Editing a minibinder against a DUF3010 family protein

The target was a DUF3010 family protein from the Telluria group.

Target sequence: MKVCGVDISGSEARLVVVEGGADGVIVCELETKRISLKDDEINEQVRSFYQVILALVRENKIDRIAIKKRMKAGGFASGPVSFKIEGLFQMVDEADVVLIAPTTISAFEKKNGQDTPVGLNKYQLDAYRTARVALLKG

Starting minibinder sequence: QRLKQRLLEILDEIERIFIRLIRYFFVPDPDGDPDDPDNPDGRPGNPNNPAERAAQRRSAGLSPETKRLLFRSFNATARLKDAVAAQ

This is the structural model for those sequences.
């Protein structure tokens, strides 16, 4: 089972692909680690963003997409473009798409410990934490 | 059985070509660490990013009709590959 963790920040989706191994979570090789939607008012850019997601899903044989859930309201709310990007990931029907609350991640890590794989870019760490929870909780 | 496996191999090759084309036209190079001191202008979303501008020039070289055909061809190849595998 391969899980793609997705961390959406501003107009950018940050990605990690993980799978289970004998000794825990394996971070898979991934050519495209982040994708930006530069102008969400240009239909062709919205379409190409979606097609890049599909290409990534096919190339990496992703079974599940796990998206870190974000606040919609209040002082820490994410911007509207980020939720358009979330919707584009949710349109994928070739993989099981789930939203993972940050409190779910924190509770899991309190019980099972934290893990920081060697070789991940710093901007991928939250995507990794999300993917790990989605892979190990089932 | 032997014909099915040969067809799947050919379709897989064609699918990989379309995936490479989609990355070439629509994904900026390089995809680096934003904390990398050797890539301060290469961050996604930076309007002065040379990789962002290069990707924009590549995709702008395709007509809207060509982009639609590329996406449709990619999706059709993926569907055909899945259909053959299911037989």
């Amino acid at each position: 089972m391969k899980v793609c963790g997705v961390d959406i920040s501003g107009s950018e989706a940050r990605l990690v692909v993980v799978e289970g191994g004998a000794d825990g979570v394996i971070v898979c090789e991934l050519e495209t680690k982040r994708i930006s939607l530069k102008d969400d008012e240009i239909n062709e850019q919205v379409r190409s963003f979606y097609q890049v997601i599909l290409a990534l899903v096919r190339e990496n044989k992703i079974d599940r997409i796990a998206i870190k859930k974000r606040m919609k309201a209040g002082g820490f709310a994410s911007g509207p473009v980020s939720f358009k990007i979330e919707g584009l990931f949710q349109m994928v029907d070739e993989a099981d798409v789930v939203l993972i609350a940050p409190t779910t991640i924190s509770a899991f890590e309190k019980k099972n410990g934290q893990d920081t794989p060697v070789g991940l870019n710093k901007y991928q760490l939250d995507a990794y934490r999300t993917a790990r929870v989605a892979l190990l909780k089932g | 059985q032997r014909l099915k496996q040969r067809l799947l191999e050919i379709l897989d090759e064609i699918e990989r070509i379309f995936i490479r084309l989609i990355r070439y036209f629509f994904v900026p190079d390089p995809d680096g660490d934003p904390d990398d001191p050797d890539n301060p202008d290469g961050r996604p979303g930076n309007p002065n990013n040379p990789a962002e501008r290069a990707a924009q020039r590549r995709s702008a070289g395709l007509s809207p009709e060509t982009k639609r055909l590329l996406f449709r061809s990619f999706n059709a190849t993926a569907r055909l590959k899945d259909a053959v595998a299911a037989q």

Every structure and binding outcome here comes from prediction, and none was measured.

The first edit, F26H, replaced a phenylalanine in the binder's first helix that rested against target S48. Modelled with the target, the variant appeared to be a far weaker binder than the starting design, which was kept. It could not be placed reliably, so its contacts were unknown. The smaller, more polar histidine may have been a poor substitute for a hydrophobic ring here.

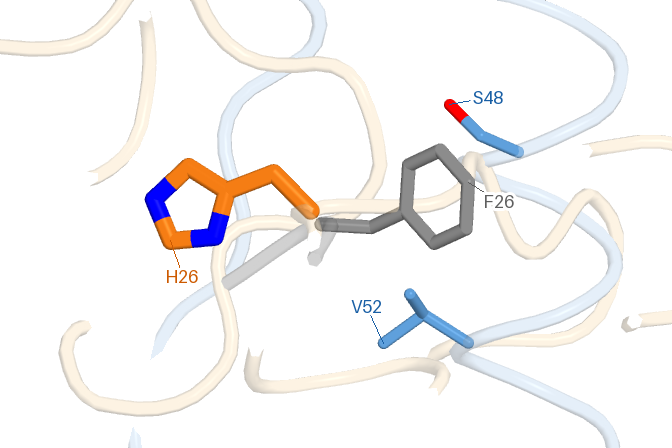
F26H laid onto the earlier design's pose near target S48 and V52, with the old side chain gray, the new one orange and target residues blue. Each close-up shows one of several predicted models, with close polar atoms joined by dashes; the text counts only contacts that most of the models share.

S59N changed a serine in the binder's second helix that had no consistent contact with the target. The variant was predicted to engage the target more strongly and became the best design so far. The asparagine only grazed target E44, while binder P34 lost its packing on target R34, so the contacts did little to explain the gain.

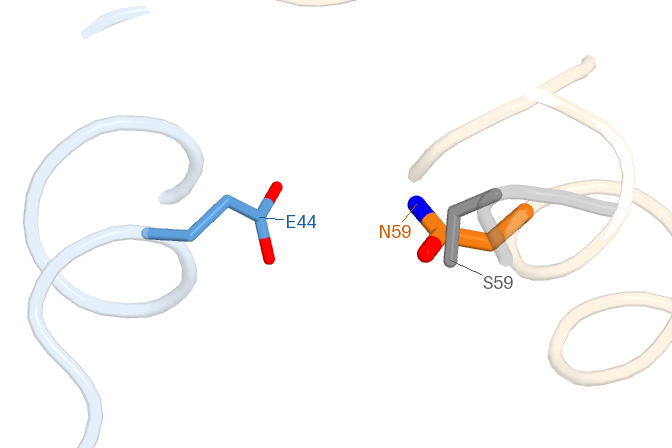
S59N beside target E44.

P30V altered a proline that brushed target E31 from the binder's long loop. The variant was expected to gain affinity, and the edit was carried forward. The valine itself only skimmed target R34, but binder G32 gained a backbone hydrogen bond to that arginine, binder P34 packed on it again, and binder D35 formed a salt bridge with target R14. Binder V27 and P44 lost their packing on target T32 and R34, respectively. Removing the proline's backbone constraint probably let the loop settle better along the target's strands.

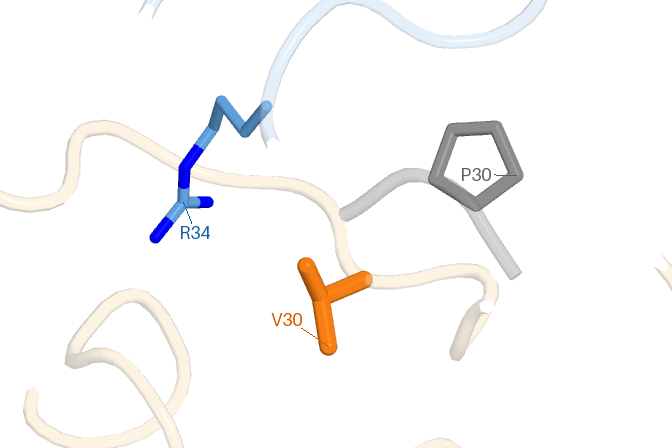
P30V near target R34, with the old binder laid onto the new pose.

V30I enlarged that same valine, which lay just within reach of target R34. In predicted binding, this was neither a gain nor a loss, and valine stayed. Isoleucine packed more fully on the arginine, suggesting that extra side-chain contact here mattered little.

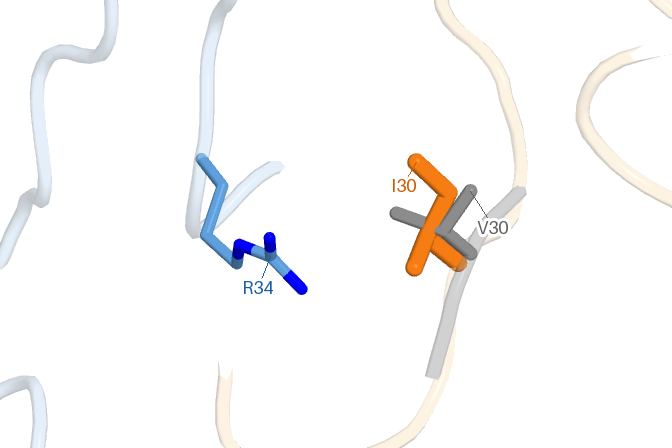
V30I beside target R34.

P34F/K67R changed a loop proline lying against target R34 and Y123, and a third-helix lysine that packed on target E44 and formed a salt bridge with it. The modelled complex formed less readily, and neither edit was kept. The arginine preserved the salt bridge, but the phenylalanine made only glancing contact with target R34 and N121. Binder P44 regained target R34, while the bonds from binder G32 to target R34 and binder D35 to target R14 disappeared. A disturbed loop was a plausible cause, though the edits were not tested separately.

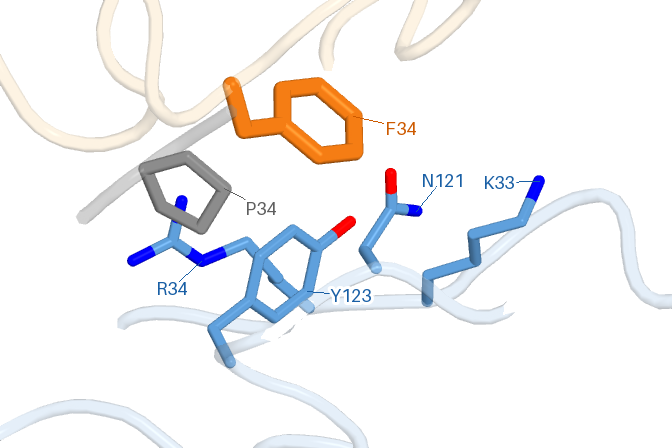
P34F among target K33, R34, N121 and Y123, with the old binder laid onto the new pose.

E52D shortened a glutamate in the binder's second helix that formed a salt bridge with target K38. Predicted binding was diminished, and the edit was dropped. Aspartate still made the bridge, so the contacts offered no explanation. Its lower preference for helices may have contributed.

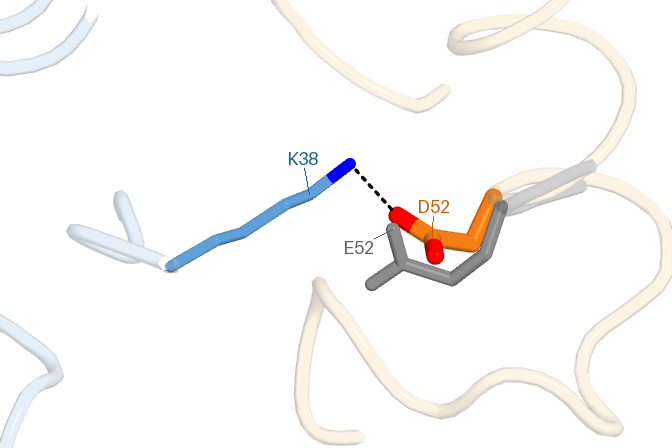
E52D beside target K38.

E52Q/F71S removed the charge paired with target K38 and a third-helix ring that sat on target S48 and Q51. In the model this variant seemed a weaker binder, and it was set aside. The glutamine hardly reached target K38, and the serine packed only on target Q51. Binder P28 and D29 took up contact with target K38 and binder F26 with target Q51, but binder P34 lost its packing on target R34 and binder D35 its bridge to target R14. Either edit could have been responsible.

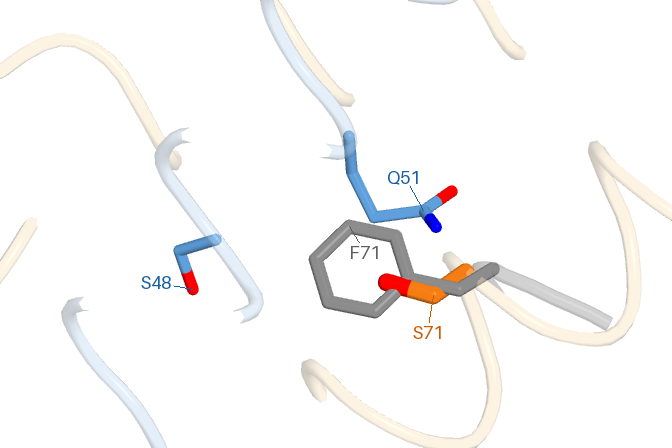
F71S beside target S48 and Q51.

I19Y replaced a first-helix isoleucine nestled against target A55 and E59. The variant was predicted to engage the target less strongly than the best design so far, so isoleucine stayed. Tyrosine kept those contacts and added target L56, and binder F26 and R23 made new contacts too. However, binder I22 came off target V52 and A55, and binder E15 lost its packing on target R58 and neared the like-charged target E59. The bulky ring seemed to have shifted the helix out of its close fit.

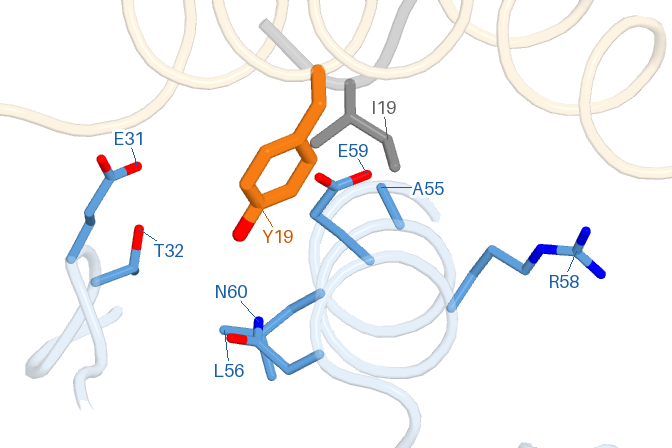
I19Y among target E31, T32, A55, L56, R58, E59 and N60.

R23H exchanged a first-helix arginine that lay against target E31, formed salt bridges with target E31 and E59, and hydrogen bonded to target T32. The variant was expected to lose affinity and was not kept. Histidine hydrogen bonded to target T32 and E59, and binder R20 took over the bridge to target E31. A shorter, mostly neutral side chain probably served this acidic patch less well.

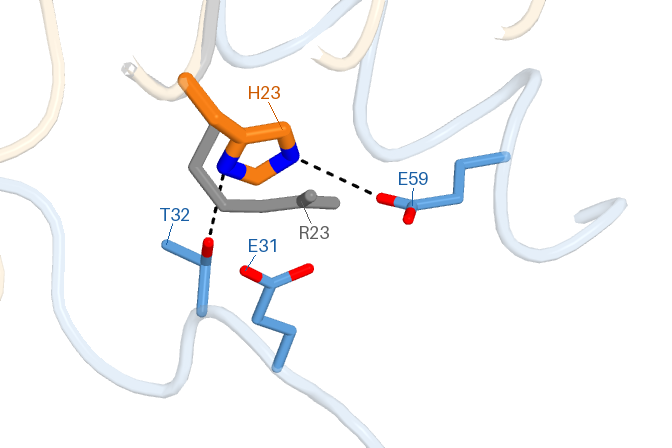
R23H near target E31, T32 and E59.

D35E lengthened the loop aspartate paired with target R14. For predicted binding this was a step backward, and aspartate was retained. The salt bridge survived, leaving no clear cause, although a more flexible side chain may have cost more to hold in place.

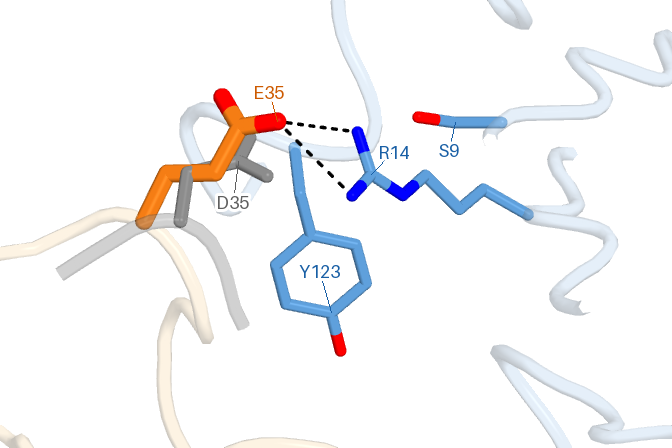
D35E near target S9, R14 and Y123.

I19L/F71Y changed the binder's isoleucine on target A55 and E59 and its phenylalanine on target S48 and Q51. The complex was predicted to form far less readily, and both edits were discarded. No dependable binding arrangement emerged. Different branching or an added hydroxyl might have upset the fit, but the two effects could not be separated.

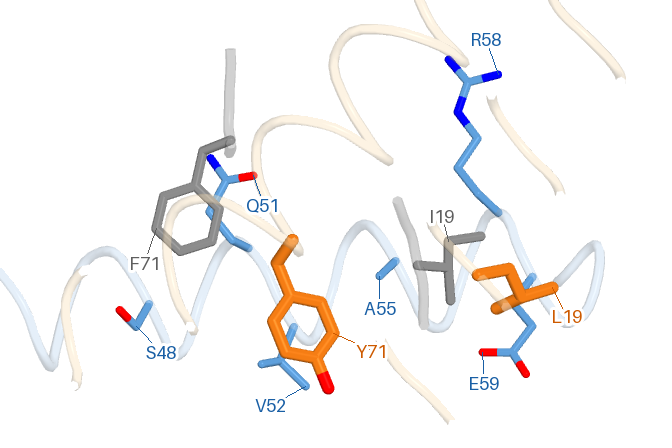
I19L/F71Y with target S48, Q51, V52, A55, R58 and E59.

F74I replaced a third-helix ring that covered target L54, A55 and R58. Computed binding fell sharply, so phenylalanine stayed. Isoleucine kept only a light touch on target R58. Binder N75 gained a hydrogen bond to that arginine and binder K81 was no longer near its like charge, but binder E15 and D82 lost their salt bridges to it. The ring probably both covered a hydrophobic patch and held the arginine where the binder's acids could reach it.

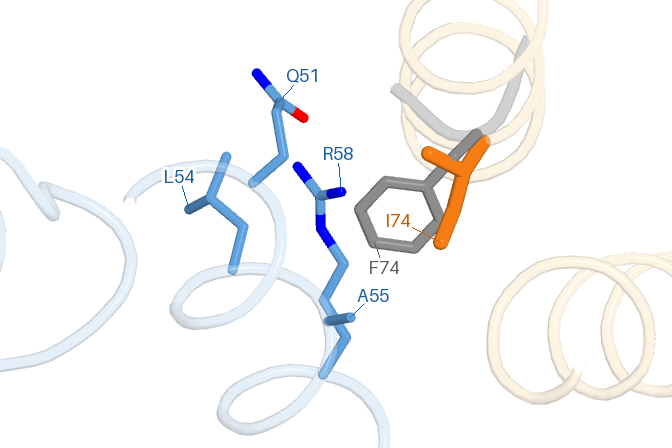
F74I near target Q51, L54, A55 and R58.

P28E altered a loop proline that only brushed target K38. The modelled variant looked a much weaker binder and was not taken further. The glutamate packed on target K38 and formed a salt bridge with it, and binder V27 gained contact with target T32. These additions did not explain the loss; this proline may have been needed to shape the loop.

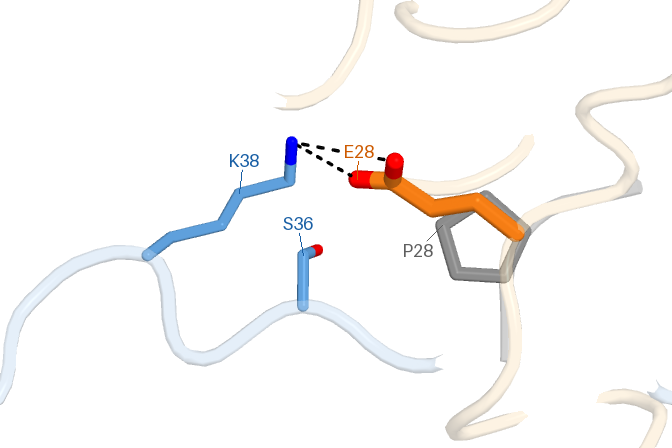
P28E near target S36 and K38.

N75W enlarged a third-helix asparagine that hydrogen bonded to target Q51. The variant engaged the target less strongly in the prediction, and asparagine was kept. Tryptophan preserved the hydrogen bond and packed on target L54 and R58, while binder F26, V27 and V30 picked up contacts. Yet binder I22 left target V52 and A55, and binder V27 left target V52. As with I19Y, added bulk appeared to displace existing packing.

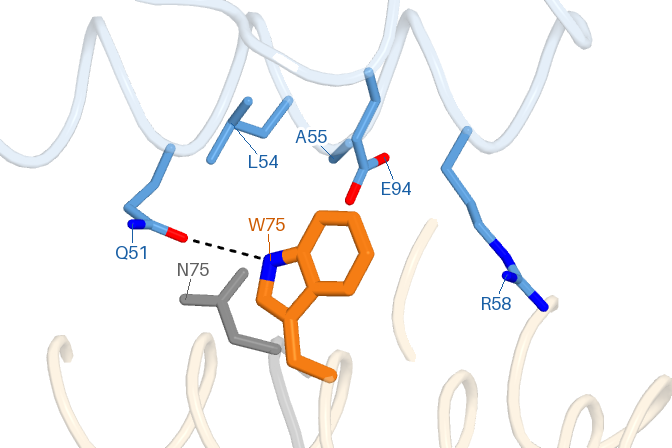
N75W among target Q51, L54, A55, R58 and E94.

E15D/V27L changed a first-helix glutamate that packed on target R58 and formed a salt bridge with it, and a loop valine touching target V52. The variant was expected to lose a great deal of affinity, and neither edit was adopted. Aspartate scarcely reached target R58, while leucine kept target V52 and added target T32. Despite new contacts from binder P44 and N75, binder I19 lost target A55, binder I22 lost target V52, and binder D35 lost target R14. The shortened acid was a plausible cause, but the leucine could also have shifted the fit.

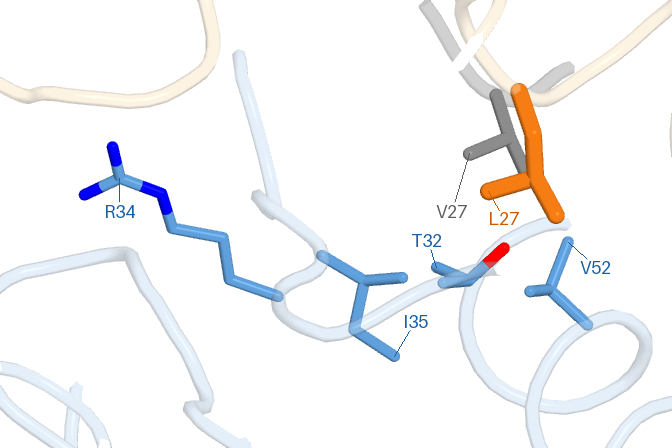
V27L near target T32, R34, I35 and V52.

G42A/P44L changed a loop glycine whose backbone hydrogen bonded to target R34 and a loop proline resting on target E12. In predicted binding this was an improvement, and the variant became the best design so far. Alanine kept the backbone bond, and leucine spread across target E12, R34, I35 and S36. Binder V30 gained a backbone hydrogen bond to target R34 and binder P34 reached target E12, although binder E52 lost its bridge to target K38. Broader packing by leucine and a stiffer backbone from alanine could each have helped; neither was tested alone.

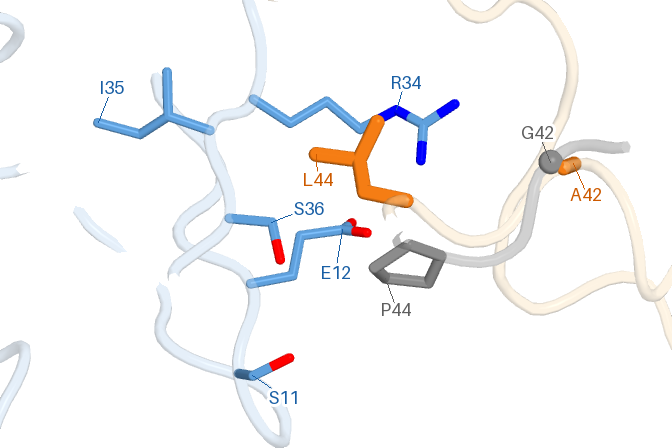
G42A/P44L near target S11, E12, R34, I35 and S36.

K67H replaced the binder lysine that lay against target E44 and paired with its charge. The modelled complex formed less readily, so lysine remained. Histidine made no lasting contact with the target, probably lacking both the reach and the charge.

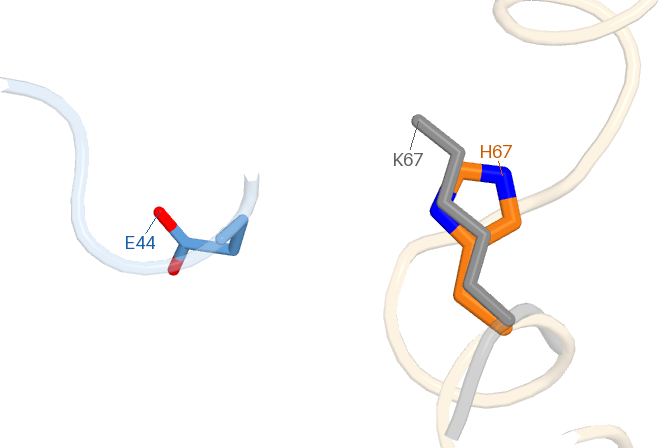
K67H beside target E44.

The best design overall carried S59N, P30V and G42A/P44L. It was predicted to bind far better than the starting design, with a confidently modelled interface.

Final sequence: QRLKQRLLEILDEIERIFIRLIRYFFVPDVDGDPDDPDNPDARLGNPNNPAERAAQRRNAGLSPETKRLLFRSFNATARLKDAVAAQ

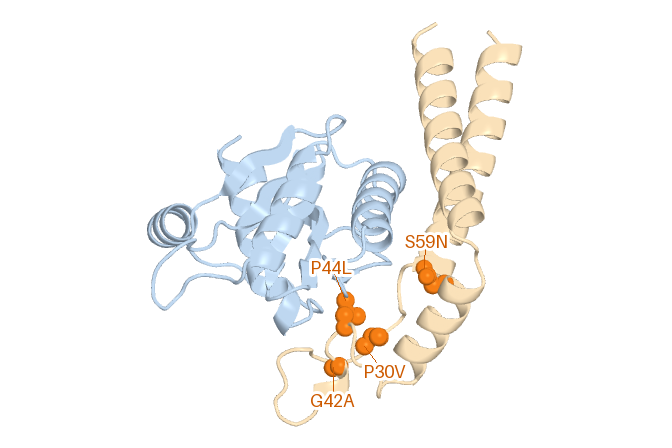
The final complex, with the target pale blue, the binder pale orange and side chains that differ from the start as orange spheres.

Against the target's helical face, from S48 to E59, the predictions favored closely fitted hydrophobic side chains. Phenylalanine was preferred at binder positions 26 and 74, alongside I19, I22, V27 and F71, though the evidence for the last three came only from contacts or paired edits. Around this patch, the favored design placed long positive side chains at binder 23, facing target E31 and E59, and at binder 67, facing target E44. Binder E15 and D82 paired with target R58, and binder N75 hydrogen bonded to target Q51.

Along the target's strands, the predictions favored a loop that offered backbone hydrogen bonds to target R34 from binder positions 30, 32 and 42, with valine or isoleucine at 30, prolines at 28 and 34, aspartate at 35 for target R14, and leucine at 44 together with alanine at 42. They disfavored large aromatics at binder 19 and 75, histidine at 23, 26 or 67, a change of acid length at 35 or 52, and glutamate at 28, where even a new salt bridge came with much weaker predicted binding.